# Design review: a minibinder against Arabidopsis Nudix hydrolase 4

An arginine stood out at this site on the Nudix hydrolase domain of Arabidopsis thaliana Nudix hydrolase 4, a positive charge on a helix surrounded by acidic side chains. All structures and outcomes here came from computational prediction, not measurement, and real binding may differ.

Target sequence: GYRQVVGCVPYRYKKQEVNGVETQVIQVLLVSAQKGKGMLFPKGGWETDESMEEAALRETIEEAGVTGELEEKLGKWQYKSKRHSIIHDGYMFALLVSQEFERWPEAEMRQRRWVSLDEAREVCQNWWMREALEAFI

Starting binder, 68 residues: QQLPSDFSFEDLIDRIYSAFMMDFDREYKKAGDDDEKREEARKLFRFFTRLLIALIAFLRAQEKKQQQ

Structure prediction before any mutation:
């Protein structure tokens, strides 16, 4: 069967003031790739002893150090890894972040960065993650 | 470390998570270059993370029950 990968588009609302007018904007959280360059949403393998939702939350804590309220699934994508001939099933969920931990397992190997939606469109390296971002918007 | 009168479930979760993270850091450093011991530390942290996620779900269910 195909490798099952789950992940999240973690997001938050941020108050912004422009010319004395307070507005709210959405930011999303990206992490740097473990090897090489680029930014991506946190994702990882779905284990057999957890639900898809549990896996999405777990991988997001492990890779990005955030958690919150998991929302509806944004979609499913089939893609082929550069280094593997194996087809992957990737599932992505929106995550309204309520906790951002200072330390997490991959903190020394990954940077995490809150960016605007426009910046996310520009820097997110994977085509299927860009499609997930468009579904989120 | 303060325990304010408005102690919240978010503060509790952060404290629990921090304790797990400290244990992980200790075990990971103790493993050094031993890949098997490193993987055991990661598996243990993964298990604790799953328990934390279940705890959060339980606490949210209790909040909804009290609102009824």
């Amino acid at each position: 069967g195909y490798r099952q990968v789950v992940g999240c588009v973690p997001y938050r609302y941020k108050k912004q003031e422009v010319n004395g007018v307070e507005t709210q904007v959405i930011q999303v959280l990206l992490v740097s790739a473990q090897k090489g360059k680029g930014m991506l949403f946190p994702k990882g393998g779905w284990e057999t002893d957890e639900s898809m939702e549990e896996a999405a939350l777990r991988e997001t804590i492990e890779e990005a150090g955030v958690t919150g309220e998991l929302e509806e699934k944004l979609g499913k994508w089939q893609y082929k890894s550069k280094r593997h001939s194996i087809i992957h099933d990737g599932y992505m969920f929106a995550l309204l972040v309520s906790q951002e931990f200072e330390r997490w397992p991959e903190a020394e190997m990954r940077q995490r960065r809150w960016v605007s939606l426009d910046e996310a469109r520009e820097v997110c390296q994977n085509w299927w993650m860009r499609e997930a971002l468009e579904a989120f918007i | 470390q303060q325990l304010p009168s408005d102690f919240s479930f978010e503060d509790l979760i952060d404290r629990i998570y921090s304790a797990f993270m400290m244990d992980f850091d200790r075990e990971y450093k103790k493993a050094g270059d031993d890949d098997e011991k490193r993987e055991e530390a990661r598996k243990l942290f993964r298990f604790f993370t799953r328990l934390l996620i279940a705890l959060i779900a339980f606490l949210r269910a209790q909040e909804k029950k009290q609102q009824q």

That arginine, the target's Arg58, shared its helix with the hydrophobic Leu57 and Ile61 and had Glu47, Asp49, Glu50 and Glu62 nearby. The binder's third helix met this area through Arg46, Thr49, Arg50 and Ile53, while its Arg60 reached the target's Gly68 and Glu69. The binder's second helix, from Glu10 to Asp25, ran along the target's Gln99 and the loop carrying Phe101, Arg103, Trp104 and Pro105.

Each variant was made from the baseline, meaning the best design so far, and compared with it. Changes came in pairs, so explanations of their separate effects are inferences.

## D25Y and R46D

With D25Y and R46D, predicted affinity fell below that of the baseline. The binder's Arg46 had formed salt bridges with the target's Glu47 and Glu62. Aspartate paired with Arg58 instead, but brought a negative charge close to Glu62. On the second helix, Tyr25 rested against the target's Arg103 without the charge pairing that Asp25 had offered. Both changes may have worsened the electrostatic fit.

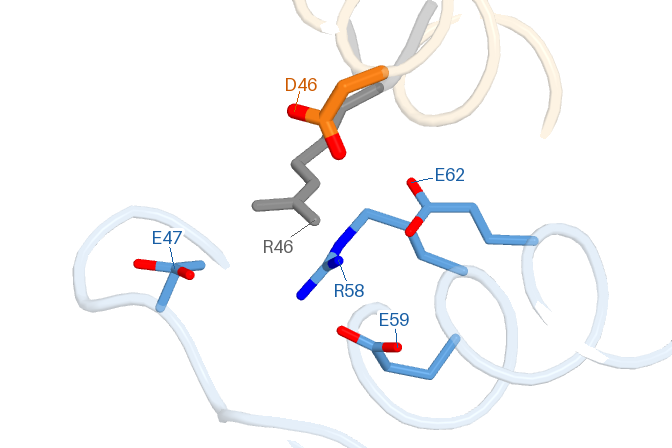
R46D beside the target's Glu47, Arg58 and Glu62, with the old side chain gray, the new one orange and target residues blue. These views use one predicted model apiece and draw its polar contacts as dashes; the discussion ignores those that don't recur across predictions.

## Y17T and D25W

The computed outcome of Y17T and D25W was weaker engagement of the target. The binder's Tyr17 had touched the target's Ile61 and Phe101 and hydrogen-bonded to the backbone of Arg103. The shorter threonine kept only Phe101. Trp25 gave up the salt bridge to Arg103 and merely grazed Glu108. The pose shifted, and the binder's Arg46 lost its salt bridges, suggesting that the disturbance spread across both helices.

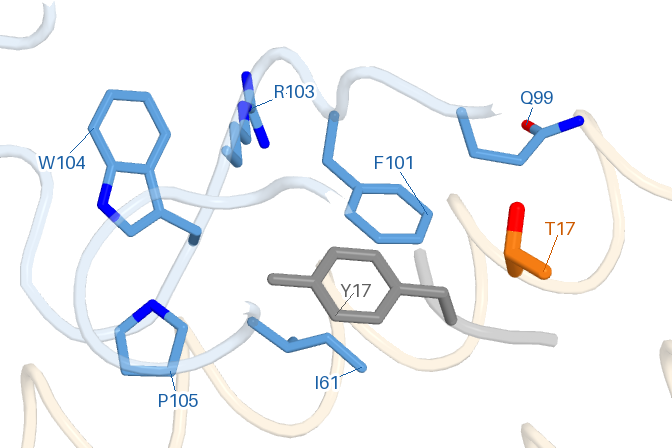
Y17T with the target's Ile61, Phe101 and Arg103.

## D14L and I53D

D14L and I53D made for a worse predicted binder. Leu14 gained contact with the target's Phe101, which aspartate had only brushed. However, the binder's Ile53 had nestled against Leu57, Arg58 and Ile61 on the target helix, and Asp53 reached only Leu57. A carboxylate is costly to bury against hydrocarbon, which probably outweighed any gain at position 14.

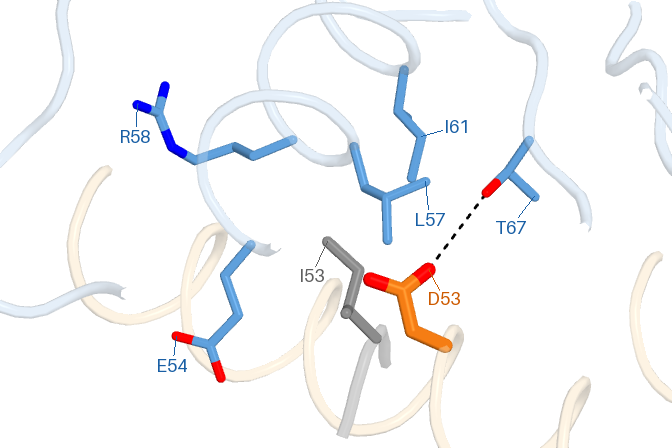
I53D with the target's Leu57, Arg58 and Ile61.

## E10F and Y17D

The binder with E10F and Y17D was predicted to underperform the baseline by a wide margin. It could not be placed reliably on the target, so its contacts were unknown. Glu10 had lain against the target's Gln99, with a backbone hydrogen bond between them. Replacing Tyr17 with a small, charged residue plausibly spoiled the fit to the target's Ile61 and Phe101, though Phe10 may have contributed.

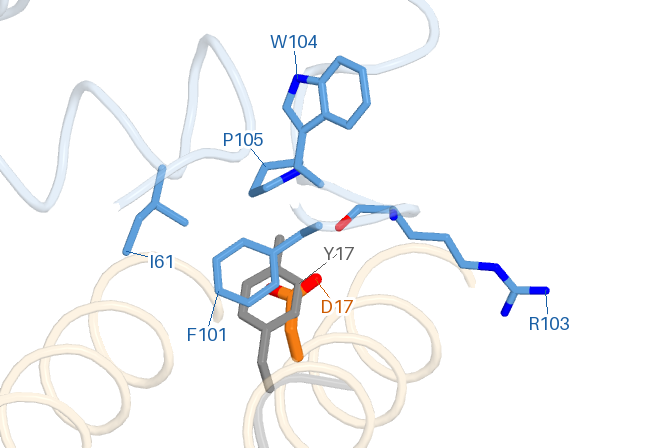
Y17D with the target's Ile61, Phe101 and Arg103.

## F24H and R46Y

For F24H and R46Y, the model expected binding to stay about level, and the baseline was kept. His24 lost the contact that phenylalanine had made with the target's Pro105. Tyr46 gave up arginine's salt bridges, but hydrogen-bonded to the target's Asp49 and lay against Arg58 without charge repulsion. The binder's Arg50 also picked up a salt bridge to Glu54. Gains and losses may have cancelled, and a positive charge at position 46 seemed dispensable.

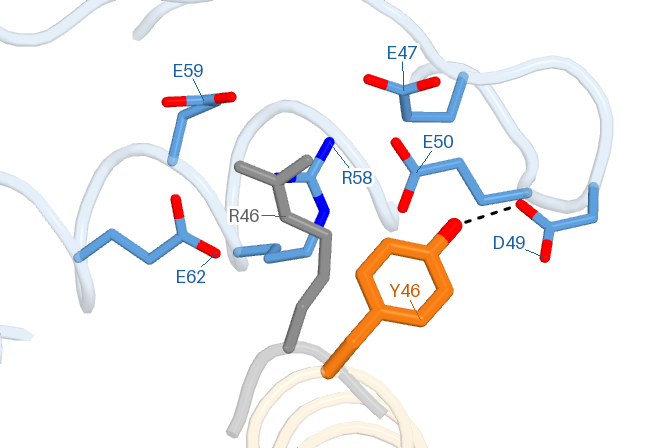
R46Y with the target's Glu47, Asp49, Arg58 and Glu62.

## M21L and R60G

Between the M21L and R60G variant and the baseline, the predicted advantage lay heavily with the baseline. No dependable pose emerged. The binder's Met21 had stretched across the target's Arg103, Trp104 and Pro105, a surface that branched leucine might follow less well. Arg60 had hydrogen-bonded to the backbone of the target's Gly68 and touched Glu69. Glycine removed that side chain and tends to destabilize helices, so either change could have been responsible.

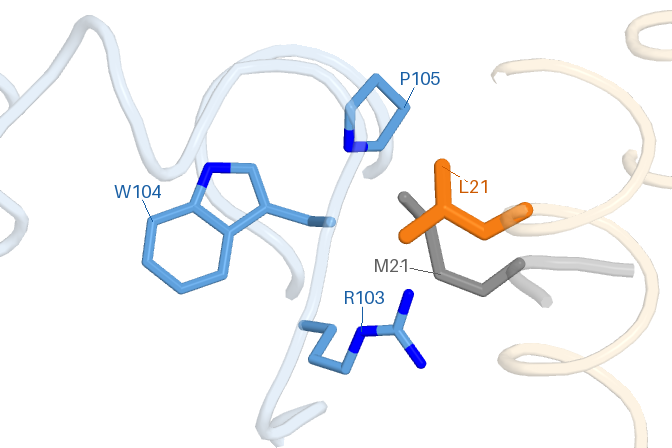
M21L with the target's Arg103, Trp104 and Pro105.

## R46E and R60M

Affinity appeared lower in the prediction for R46E and R60M. Glu46 faced the target's Glu47 and Glu62, turning arginine's attraction into repulsion. Met60 lost the hydrogen bond to the target's Gly68 and scarcely reached Glu69. Together with the earlier aspartate, this suggested that an acid at position 46 suited these surroundings poorly.

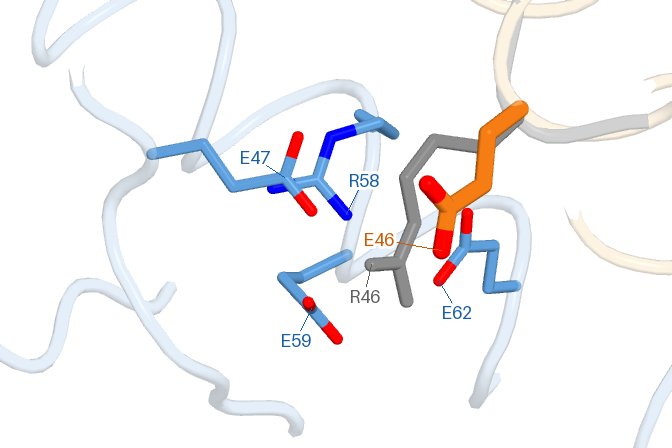
R46E with the target's Glu47, Arg58 and Glu62.

## R46P and R60Y

R46P and R60Y brought a loss in modelled engagement. Pro46 made no lasting contact in place of arginine's salt bridges, and proline can distort a helix. Tyr60 touched the target's Gly68 without the former hydrogen bond. The binder's Met21 and Phe24 also came away from Pro105, so the cost may have extended to the second helix.

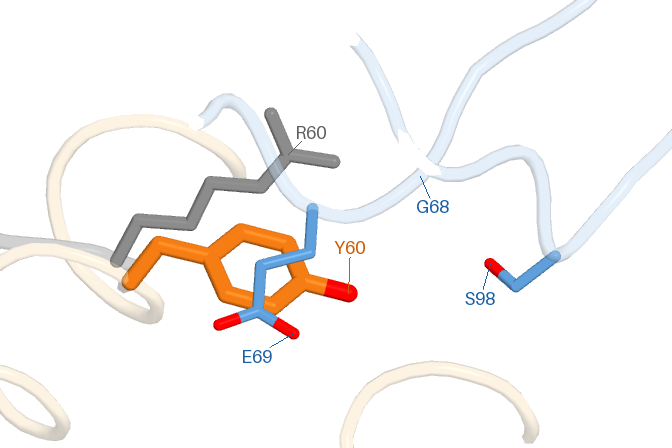
R60Y with the target's Gly68, Glu69 and Ser98, the old binder overlaid on the new pose.

## F24Y and R50K

F24Y and R50K produced a far better predicted binder, and both were carried into a new baseline. Tyr24 kept the aromatic contact with the target's Pro105. The binder's Arg50 had formed a salt bridge and a backbone hydrogen bond with Asp49. Lys50 paired with both Glu47 and Asp49 and lay against Glu50, although it sat near the like charge of Arg58. Lysine's compact charged tip may have fitted this acidic loop better, but a contribution from the added tyrosine hydroxyl could not be excluded.

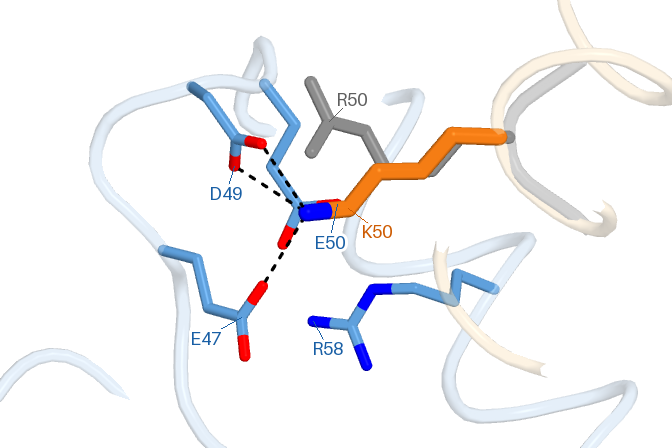
R50K with the target's Glu47, Asp49, Glu50 and Arg58.

## F45Y and R60W

The binder with F45Y and R60W fell far short of the baseline in predicted binding. Tyr45 touched the target's Glu62 and Pro105, as phenylalanine had. Arg60 had only skimmed the target in this baseline, whereas Trp60 hydrogen-bonded to Glu69 and leaned on Ser98. Yet the binder's Tyr17 lost its hydrogen bond to Arg103, Met21 left that residue, and Tyr24 left Pro105. The added bulk may have gained local contacts at the expense of the second helix's seating.

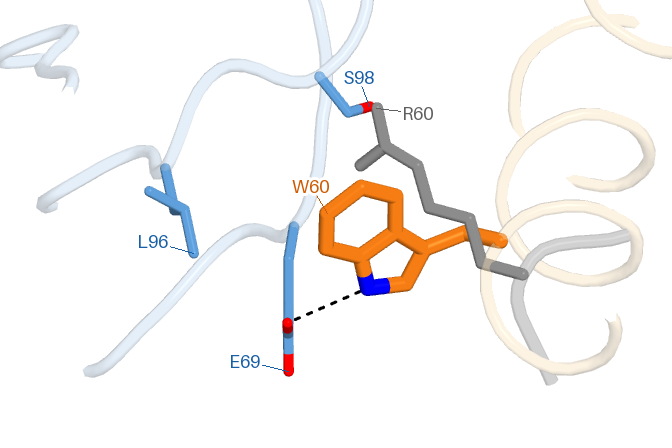
R60W with the target's Glu69, Leu96 and Ser98, the old binder overlaid on the new pose.

## Y17E and K50R

For Y17E and K50R, binding was expected to fall. Glu17 still reached the target's Phe101, but lost Ile61 and the hydrogen bond to the Arg103 backbone. Restoring arginine at position 50 narrowed its contacts to the target's Asp49. This fitted a preference for lysine, though the loss of Tyr17 could have explained the result by itself.

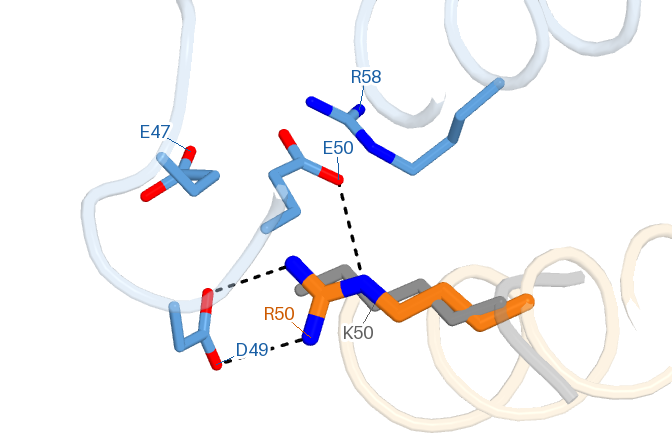
K50R with the target's Glu47, Asp49, Glu50 and Arg58.

## D14V and Y17H

Set against D14V and Y17H, the baseline held the advantage in computed binding. Val14 made firmer contact with the target's Phe101 than aspartate had. His17 preserved both the Phe101 contact and the hydrogen bond to the Arg103 backbone, but missed Ile61. The hydrogen bond alone was apparently insufficient, and tyrosine's larger, more hydrophobic ring may have mattered too.

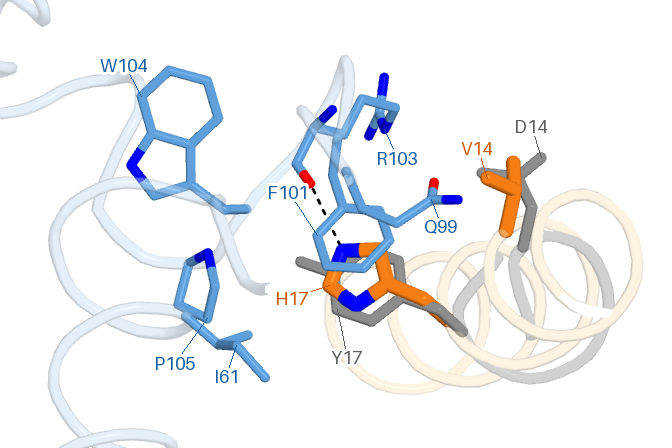
Y17H and D14V with the target's Ile61, Gln99, Phe101 and Arg103.

## M22S and R60I

Predicted affinity rose with M22S and R60I, and both joined the baseline. The binder's Met22 had made no consistent contact, whereas Ser22 hydrogen-bonded to the target's Arg103, and nearby Ser18 added a backbone hydrogen bond with the same residue. Ile60 settled against the target's Glu69, which also gained a salt bridge from the binder's Lys64. Lys50 let go of Glu47 and Arg58. The smaller side chains may have allowed a closer fit at both ends of the interface.

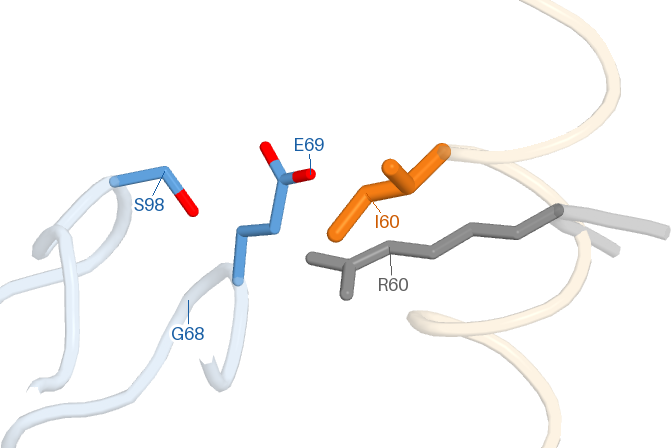
R60I with the target's Gly68, Glu69 and Ser98.

## D14A and I53V

The outcome of D14A and I53V was a large loss in predicted engagement. Ala14, like aspartate, hardly met the target. Val53 kept the target's Leu57 but no longer reached Arg58 or Ile61, despite being just one carbon smaller than isoleucine. An underfilled hydrophobic contact was the likelier cause, and a restored salt bridge from the binder's Asp25 to Arg103 did not make up the loss.

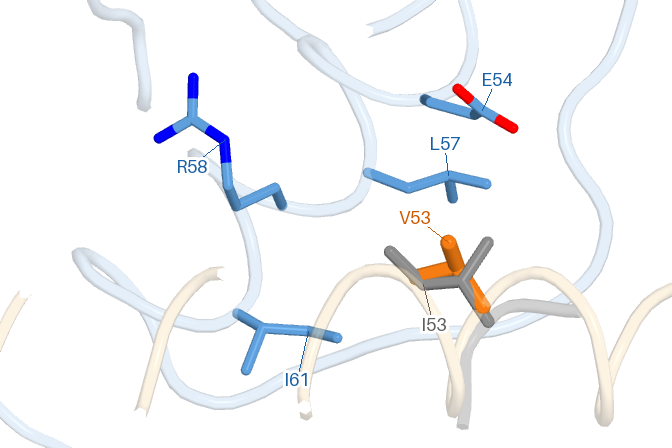
I53V with the target's Leu57, Arg58 and Ile61.

## E10K and I53V

E10K and I53V gave a weaker binder in the model. Lys10 retained the backbone hydrogen bond with the target's Gln99 and added contact with Ser98. Val53 touched Glu54 and Leu57 but again missed Arg58 and Ile61, strengthening the case for isoleucine. The decline was smaller than with D14A, perhaps because of Lys10 or because the binder's Lys50 regained Glu47.

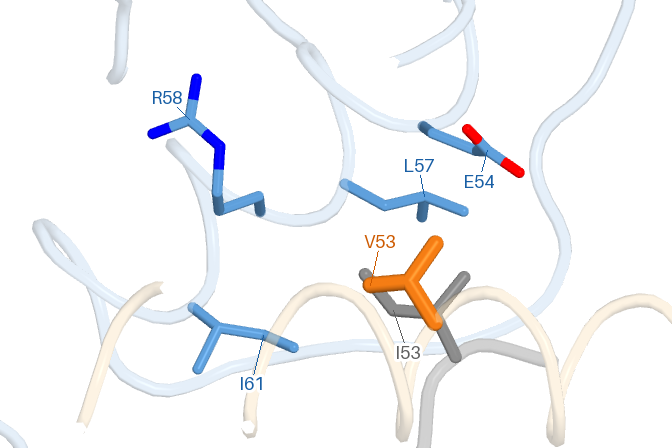
I53V with the target's Glu54, Leu57, Arg58 and Ile61.

## Y17H and T49L

The binder with Y17H and T49L was predicted to trail the baseline badly. His17 again kept its hydrogen bond but missed the target's Ile61. The binder's Thr49 had fitted against Arg58 and Ile61, while the larger leucine traded Arg58 for Glu62. Ser18 also lost its bond to the target's Arg103. The drop exceeded that seen earlier with histidine, hinting that position 49 had little spare room.

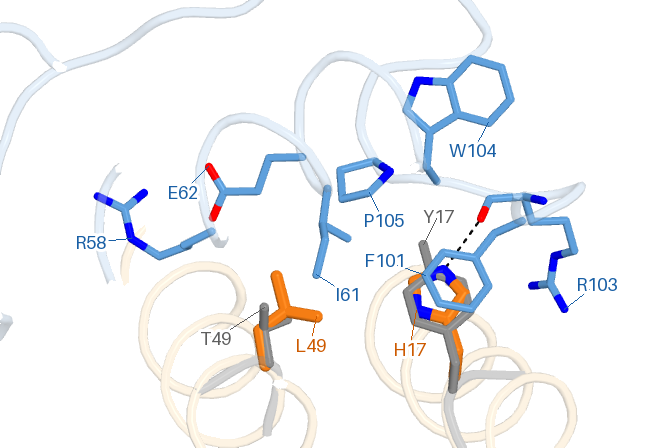
Y17H and T49L with the target's Arg58, Ile61, Glu62, Phe101 and Arg103.

## M21F and S22K

With M21F and S22K, the model expected binding to hold roughly steady, and neither was retained. Phe21 covered the target's Arg103, Trp104 and Pro105, as methionine had. Lys22 lost serine's hydrogen bond to Arg103, and Ser18 lost its own, but the binder's Asp25 regained a salt bridge there. Tyr17 also slipped off the target's Ile61. None of the lost contacts therefore seemed essential by itself, although Phe21 or Asp25 may have compensated.

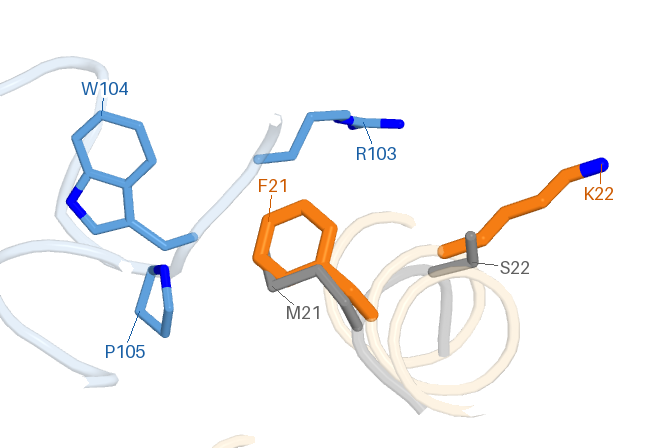
M21F and S22K with the target's Arg103, Trp104 and Pro105.

## D14S and Y17H

Predicted binding favored the baseline over D14S and Y17H. Ser14 stayed as marginal to the interface as aspartate. His17 kept the target's Phe101 and the Arg103 hydrogen bond without reaching Ile61, and the binder's Ser18 again lost its bond. Histidine had now accompanied a decline with three different partner changes, making it the probable common cause.

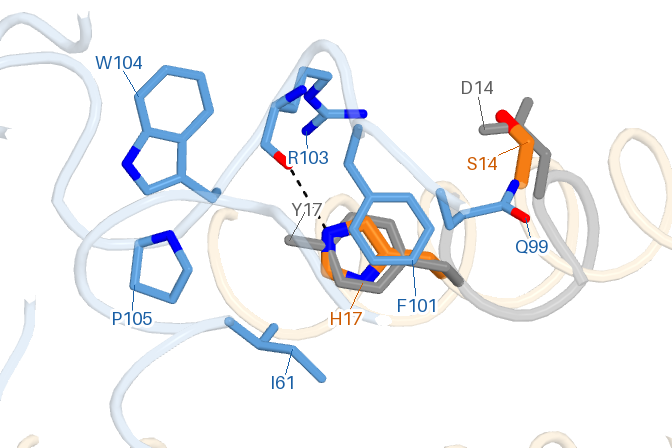
Y17H and D14S with the target's Ile61, Gln99, Phe101 and Arg103.

## The final design and what the predictions favored

The best design carried M22S, F24Y, R50K and R60I. It was predicted to bind far better than the starting design, with a confidently modelled interface.

Final sequence: QQLPSDFSFEDLIDRIYSAFMSDYDREYKKAGDDDEKREEARKLFRFFTKLLIALIAFLIAQEKKQQQ

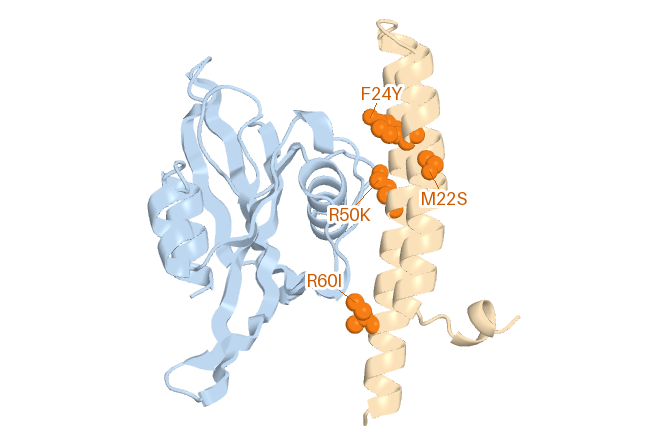
The final complex, with the target pale blue, the binder pale orange and the side chains that differ from the start as orange spheres.

The predictions favored a well-filled center. The binder's Ile53 covered the target's Leu57, Arg58 and Ile61, with a compact Thr49 beside it, while Tyr17 linked Ile61, Phe101 and the Arg103 backbone. Every variant that replaced one of these fared worse, though each also carried a second change. Smaller or acidic residues at positions 17 and 53 were the clearest things to avoid.

Along the target's loop from Arg103 to Pro105, the models favored methionine or phenylalanine at binder position 21, with Tyr24 and Phe45 against the proline. The target's Arg103 accepted polar partners, either Ser18 and Ser22 or Asp25. Position 14 remained peripheral, and added contact there rescued no variant.

The acidic residues around the target's Arg58 appeared to suit lysine at binder position 50 and arginine, or possibly tyrosine, at 46, where acids and proline accompanied losses. Near the target's Glu69, the predictions favored isoleucine at position 60 with Lys64 supplying the charge, while variants with glycine, methionine or a large aromatic at 60 all fared worse.